Changing a minibinder against an LCCL domain-containing protein

The target is an LCCL domain-containing protein from Rhodothermales.

Target sequence: MRRLSCALLLLASVAGCSSSDQAAPAVEVAQTVDATWSTDARVGREAMGRYAFVCSPNPPESDRGAIVWGSGPYTDDSSVCRAGVHAGAITYASGGRVVIEMRPGQEQYVGSVRNGVETEDYGSWGGSFAVVR

Starting binder: MISLKSLIKSALMEAYEILLPEGEIVDEDEFEEYAEEGAEYLEENGVEITEEELEEILEDVKEAMKENGLKDVQDFMNPFMKTLKEFVFRKKAQ

Computed backbone of the complex, before any changes:
């Protein structure tokens, strides 16, 4: 009884098939961090590579003040999520996943205003990151 | 009971001496002025700092500077003040 009913229901079930939209594979990273809007890139100081940071959507205004230095690369003590907004990888409204790549330090970092985020100038700082879109 | 300024001064001098292997001796009065600046910044923002937190800040500064040359105290104090501002922001944001 179950085999005959399952055969007919399975044909109907297969005809109603669960075509799923598969997301594209995420960029491979050494670690994924559940971030706050003040979380920096210190996790990446010991091992060069890529790191993902998951940023919440719609942070309150009080969480939008974390400092960012540079315009890509950024100092590694910069807020990763706000650097992600500055670089155009995410928005405050959507939040989302920011992937960074750790880089050697720079002798100068130039601030700018991009995507509603103002970043600071700095001189020499011994560790940095780039935002990977 | 050590004042906040004295605590910061001692920590700055200790951290700076580690970064300056050439045995250069810097005017202690100069460190007192910088310690006052750091203490005033914390006080103006109503933020307290423990000895352990200060040591963590200075370890971050030393790590960030390990490939930089030190030419004078300002080369060390600029990164320190940068990191202190971040500490204050995080304390106020909880």
């Amino acid at each position: 009884m179950r085999r005959l009913s399952c055969a007919l229901l399975l044909l109907a079930s297969v005809a109603g098939c669960s075509s799923s939209d598969q997301a594209a594979p995420a960029v491979e990273v050494a670690q994924t961090v559940d971030a706050t809007w003040s979380t920096d890139a210190r996790v990446g100081r010991e091992a060069m590579g890529r790191y993902a940071f998951v940023c919440s959507p719609n942070p309150p205004e009080s969480d939008r003040g974390a400092i960012v230095w540079g315009s890509g690369p950024y100092t590694d003590d910069s807020s990763v999520c706000r650097a992600g907004v500055h670089a155009g990888a995410i928005t405050y409204a959507s939040g989302g996943r920011v992937v960074i790549e750790m880089r050697p330090g720079q002798e100068q970092y130039v601030g700018s205003v991009r995507n509603g985020v103002e970043t600071e100038d700095y001189g020499s700082w011994g560790g940095s990151f780039a935002v990977v879109r | 009971m050590i004042s906040l300024k004295s605590l910061i001064k001692s920590a700055l001098m200790e951290a700076y001496e580690i970064l300056l292997p050439e045995g250069e001796i810097v005017d202690e009065d100069e460190f007192e002025e910088y310690a006052e600046e750091g203490a005033e910044y914390l006080e103006e923002n109503g933020v307290e700092i423990t000895e352990e937190e200060l040591e963590e800040i200075l370890e971050d500064v030393k790590e960030a500077m390990k490939e930089n040359g030190l030419k004078d105290v300002q080369d060390f104090m600029n990164p320190f003040m940068k990191t202190l501002k971040e500490f204050v922001f995080r304390k106020k944001a909880q």

Every structure and every shift in binding described here is predicted, not measured.

1. Problem: Is changing the binder's arginine 90 to methionine worth it? Solution: Probably not; binding is predicted to fall. Arg90, on helix 4, forms a salt bridge with target Asp40 and a hydrogen bond to the target's Ser38 backbone. Methionine can do neither, and the variant has no reliable modelled placement. The starting design remains the baseline.

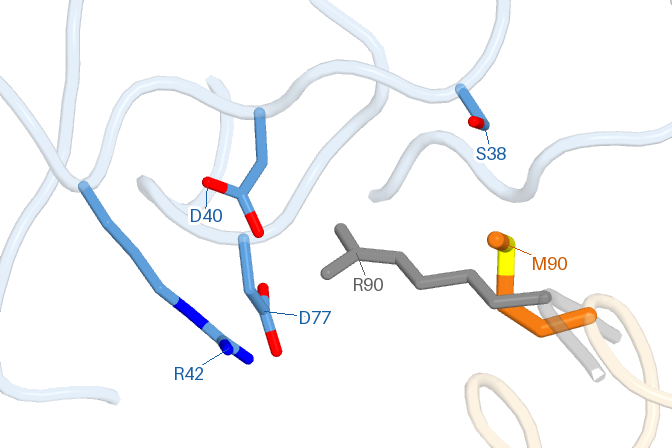
Arginine 90 to methionine, with the old side chain gray, the new one orange, and target Ser38, Asp40 and Arg42 blue. Dashes in these pictures mark polar contacts in a single prediction; the text goes by what most predictions agree on, which may be fewer bonds.

2. Problem: What is the outcome of changing lysine 85 to leucine and phenylalanine 89 to glutamate? Solution: A predicted reduction in binding. On helix 4, Lys85 grazes target Ile67, while Phe89 rests against target Gly65 and Ala66. A charge may suit that patch poorly, but the new complex is uncertain and neither change is tested alone.

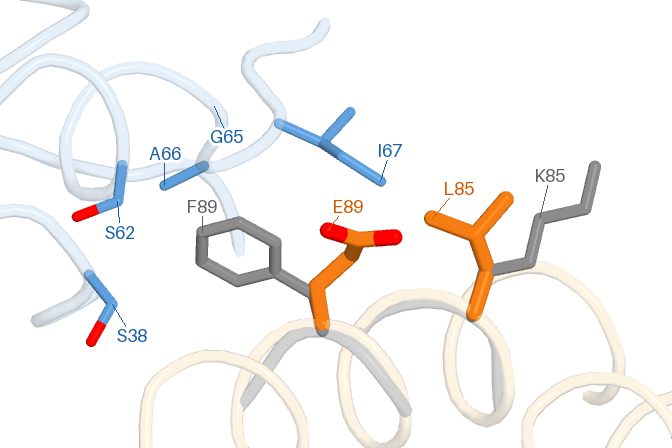
Lysine 85 to leucine and phenylalanine 89 to glutamate, laid onto the earlier pose beside target Gly65, Ala66 and Ile67.

3. Problem: Does changing glutamate 63 to proline make a poorer binder than the baseline? Solution: Yes, it is predicted to. Binder Glu63 only brushes target Arg45, yet the variant cannot be placed with confidence. Proline lacks a backbone amide hydrogen and probably disrupts helix 3.

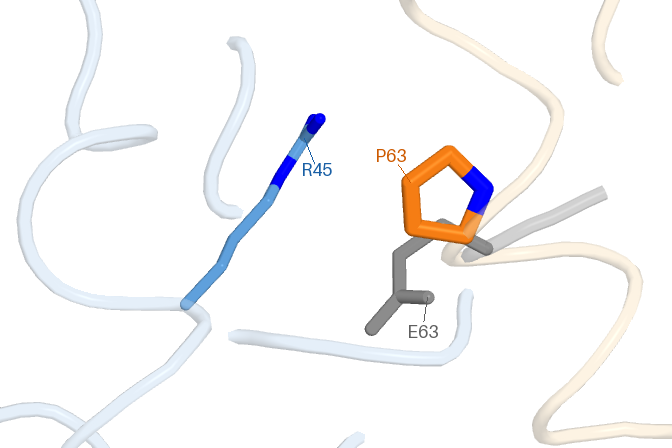
Glutamate 63 to proline, with target Arg45.

4. Problem: True or false: changing asparagine 68 to arginine weakens binding. Solution: True, in the prediction. Asn68, on helix 3, hydrogen-bonds to target Ser124. Arginine may be too long for that spot, though there is no dependable structure to check.

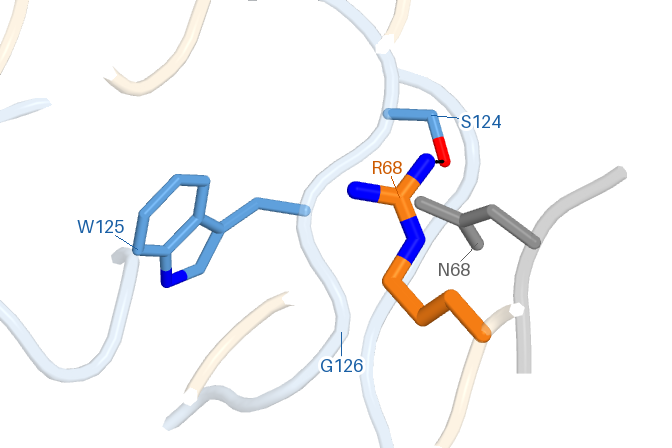
Asparagine 68 to arginine, with target Ser124, Trp125 and Gly126.

5. Problem: Is changing glutamate 86 to lysine worthwhile? Solution: Probably, yes. A gain in binding is predicted. Glu86, on helix 4, lies against target Trp69 and Asp77, putting like charges together. Lysine keeps the Trp69 contact, hydrogen-bonds to the Asp77 backbone and forms a salt bridge with target Asp40, which apparently outweighs its closeness to the target's positive Arg42. This becomes the baseline.

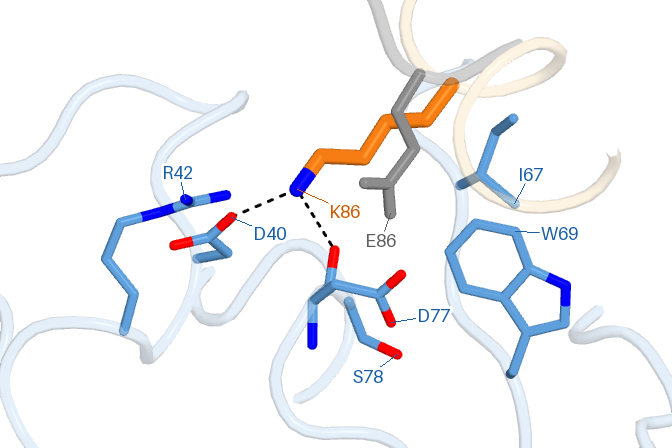
Glutamate 86 to lysine, with target Asp40, Arg42, Trp69 and Asp77.

6. Problem: What does changing lysine 82 to aspartate do to binding? Solution: A large reduction is predicted. Lys82, on helix 4, nestles among target Trp69, Tyr122 and Trp125, with a hydrogen bond to target Thr75 and a salt bridge to target Asp77. Aspartate is shorter and would likely repel Asp77. No convincing complex emerges.

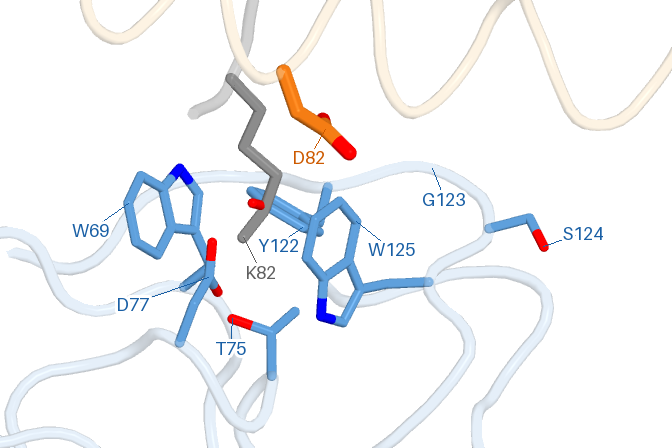
Lysine 82 to aspartate, with target Trp69, Thr75, Asp77 and Trp125.

7. Problem: Is the asparagine 78 to valine variant a poorer binder? Solution: No, it is modelled as equivalent. This helix 4 position makes a backbone hydrogen bond with target Tyr122, which survives the swap. Valine adds packing against Tyr122 to no clear benefit, so the baseline keeps asparagine.

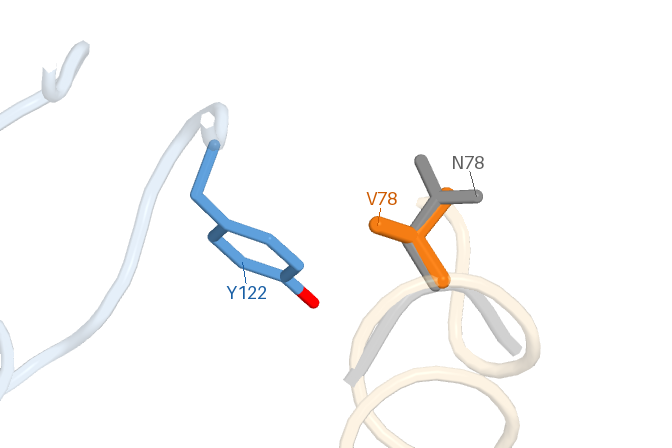
Asparagine 78 to valine, with target Tyr122.

8. Problem: True or false: changing lysine 82 to tryptophan costs binding. Solution: True; predicted binding is far weaker. A ring might seem to suit the aromatic target residues around Lys82, but tryptophan is bulky and cannot form the salt bridge with target Asp77. Where this variant sits is unclear.

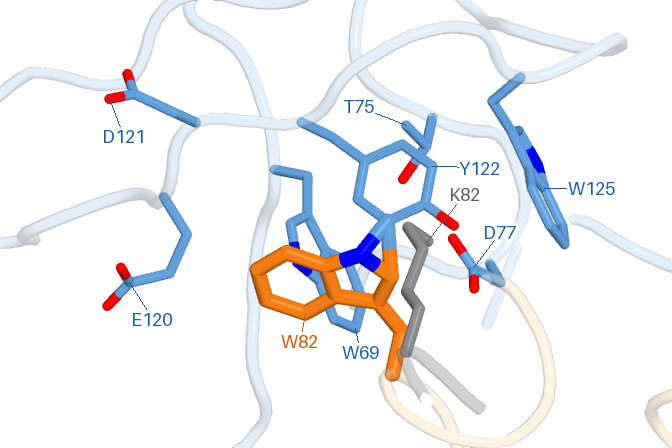
Lysine 82 to tryptophan, with target Trp69, Asp77, Tyr122 and Trp125.

9. Problem: Is threonine 83 to methionine worth making? Solution: Probably, yes. A large gain is predicted. Either side chain, on helix 4, only skims target Trp125, so direct contact does not explain it. Elsewhere, binder Glu67 gains a salt bridge to target Arg45, binder Asn68 a hydrogen bond to the target's Gly126 backbone, and binder Lys82 packing against target Asp77. Binder Asp60 and Lys86 lose salt bridges to target Arg42 and Asp40 respectively, and binder Pro79 leaves Trp125. The interface seems to resettle, and this becomes the baseline.

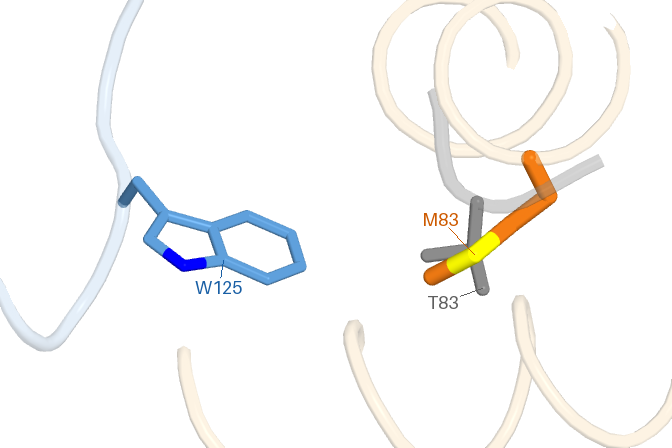
Threonine 83 to methionine, with target Trp125.

10. Problem: What comes of changing isoleucine 25 to proline and methionine 77 to leucine? Solution: A computed improvement in binding. Position 25 is in a loop and position 77 on helix 4. Neither touches the target consistently, before or after, so contacts offer no explanation and neither earns sole credit. Both join the baseline.

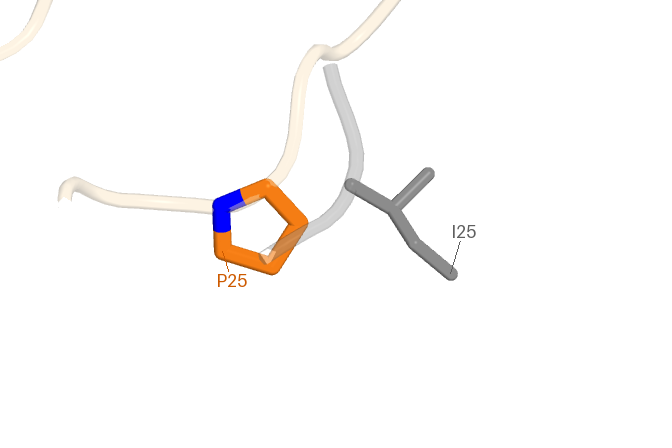
Isoleucine 25 to proline, with the old binder laid onto the new pose and no target residue close enough to draw.

11. Problem: Does lysine 86 to arginine give a poorer binder? Solution: Yes, a far poorer one is predicted. Binder Lys86 now forms a salt bridge with target Asp77. Arginine stays against target Trp69 but pairs with target Asp40 instead, near target Arg42, while binder Pro79 returns to target Trp125. Lysine had similar contacts earlier, so the cost may lie in giving up the newer arrangement.

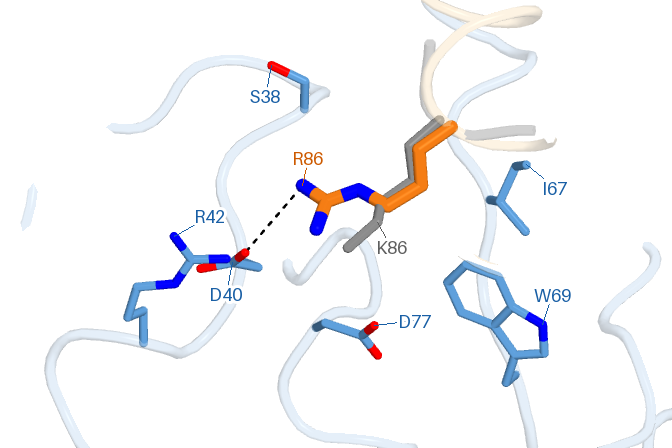
Lysine 86 to arginine, with target Asp40, Arg42, Trp69 and Asp77.

12. Problem: True or false: alanine 64 to aspartate with lysine 85 to glutamine weakens binding. Solution: True; a large drop is expected. Ala64, on helix 3, sits against target Trp125. Aspartate keeps that contact and adds salt bridges to target Arg42 and Arg45, but approaches the target's negative Asp77. Glutamine gives up binder Lys85's salt bridge to target Glu120 and loosens its contact with target Ile67. Binder Lys86 also loses its bridge to Asp77. These losses may outweigh the new bridges, but either change could be responsible.

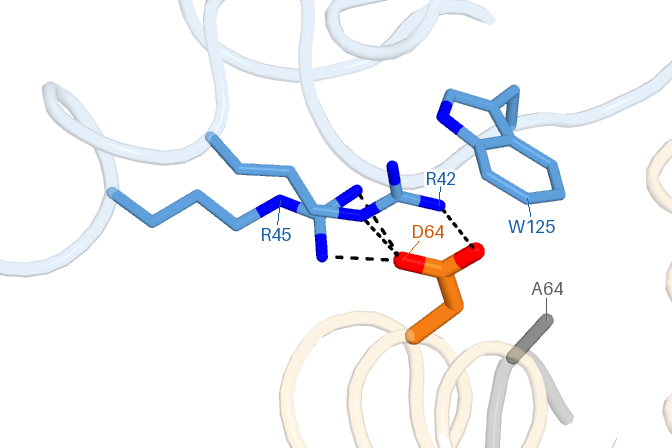
Alanine 64 to aspartate, with target Arg42, Arg45 and Trp125.

13. Problem: Is lysine 82 to arginine worth it? Solution: Probably not; binding is predicted to fall steeply. The charge remains, yet no trustworthy complex results. Arginine's broad, flat tip may not fit where lysine meets target Thr75 and Asp77.

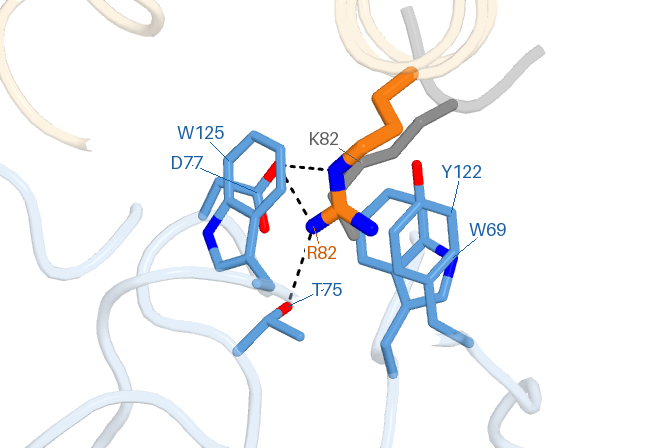
Lysine 82 to arginine, with target Trp69, Thr75, Asp77 and Tyr122.

14. Problem: What is the binding outcome of proline 79 to alanine? Solution: A large predicted improvement. Pro79, on helix 4, hardly reaches target Tyr122, whereas Ala79 makes a backbone hydrogen bond to it, plausibly through the amide hydrogen that proline lacks. Binder Leu70 and Lys86 also settle against target Ser124 and Asp77 respectively, while binder Lys85 eases off target Ile67. This becomes the baseline.

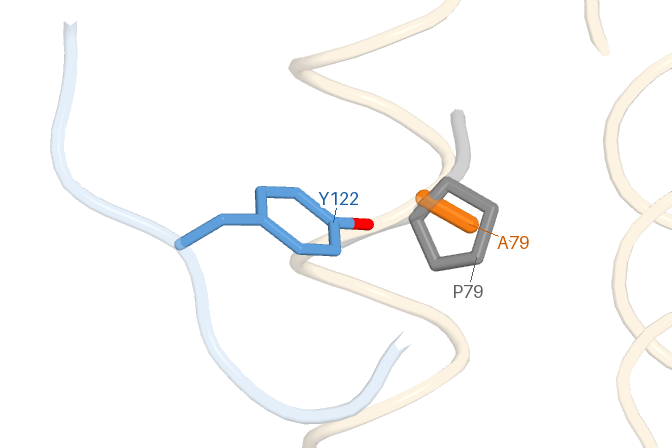
Proline 79 to alanine, with target Tyr122.

15. Problem: Is the phenylalanine 89 to methionine variant a poorer binder? Solution: No, it is predicted to be equivalent. Binder Phe89 covers target Ser38, Asp63, Gly65 and Ala66. Methionine lies on target Gly65 and Ile67, suggesting that a flexible nonpolar chain can substitute. The baseline stands.

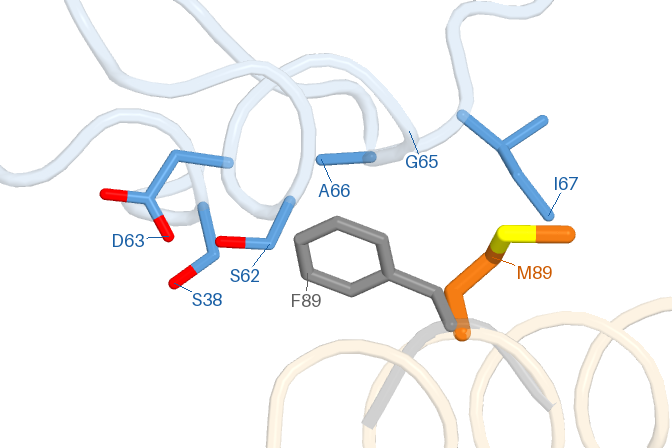
Phenylalanine 89 to methionine, with target Ser38, Gly65, Ala66 and Ile67.

16. Problem: True or false: phenylalanine 89 to tyrosine weakens binding. Solution: False; it is expected to bind about as well. Tyrosine covers the same target residues, and its hydroxyl adds no hydrogen bond to them. Phenylalanine stays.

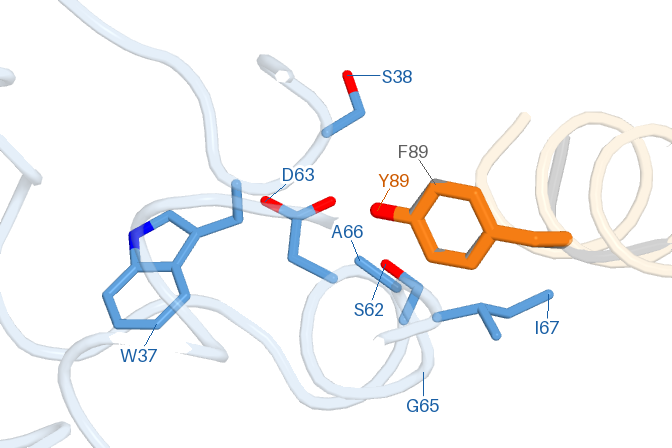
Phenylalanine 89 to tyrosine, with target Ser38, Asp63, Gly65 and Ala66.

17. Problem: Is it worth changing lysine 82 to tyrosine and phenylalanine 89 to isoleucine? Solution: Probably not; binding is predicted to fall sharply. The binder's position becomes uncertain. Tyrosine cannot replace the salt bridge to target Asp77, and earlier variants make it the likelier cause, though isoleucine is untested alone. Neither change is kept.

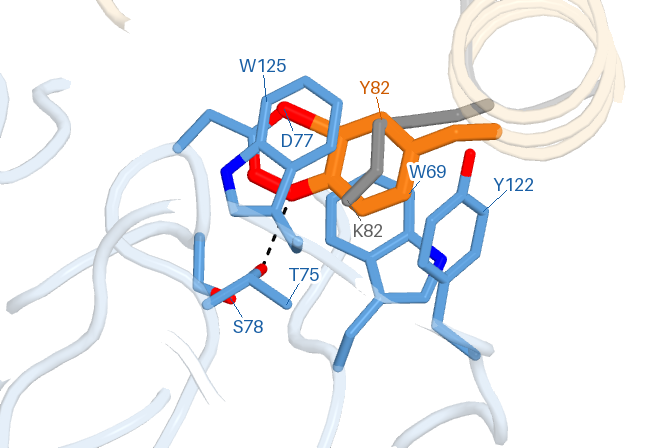
Lysine 82 to tyrosine, with target Trp69, Asp77, Tyr122 and Trp125.

The best design is variant 14, predicted to bind far better than the start. It carries isoleucine 25 to proline, methionine 77 to leucine, proline 79 to alanine, threonine 83 to methionine and glutamate 86 to lysine.

Final binder: MISLKSLIKSALMEAYEILLPEGEPVDEDEFEEYAEEGAEYLEENGVEITEEELEEILEDVKEAMKENGLKDVQDFLNAFMKMLKKFVFRKKAQ

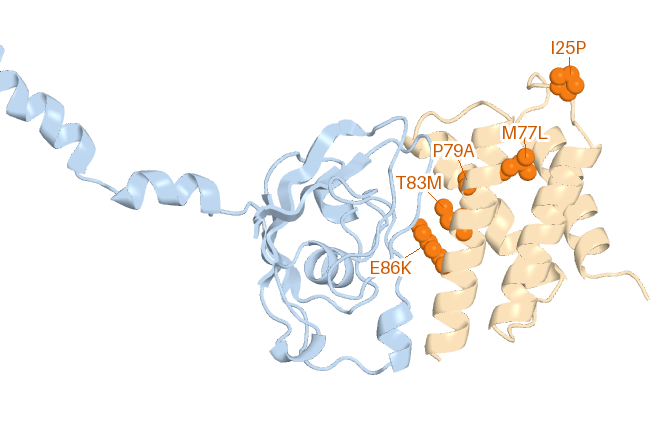
The final complex, with the target pale blue, the binder pale orange and the changed side chains as orange spheres.

The predictions favor a binder anchored by helix 4, with slender, positive side chains facing target Asp77. Binder Lys82 reaches it between target Trp69, Tyr122 and Trp125, and binder Lys86 joins in. Both should stay lysine: acids and even arginine fare worse at either position, as does tryptophan at 82.

Around that anchor, the predictions favor alanine at binder position 79, a backbone that can hydrogen-bond to target Tyr122 at 78 and 79, and methionine at 83. Position 89 accepts phenylalanine, tyrosine or methionine. The binder's small Ala64 against target Trp125 and its positive Lys85 beside target Glu120 look worth keeping, though they are changed only in pairs. Avoid proline at binder positions 63 and 79, arginine at 68 and methionine at 90.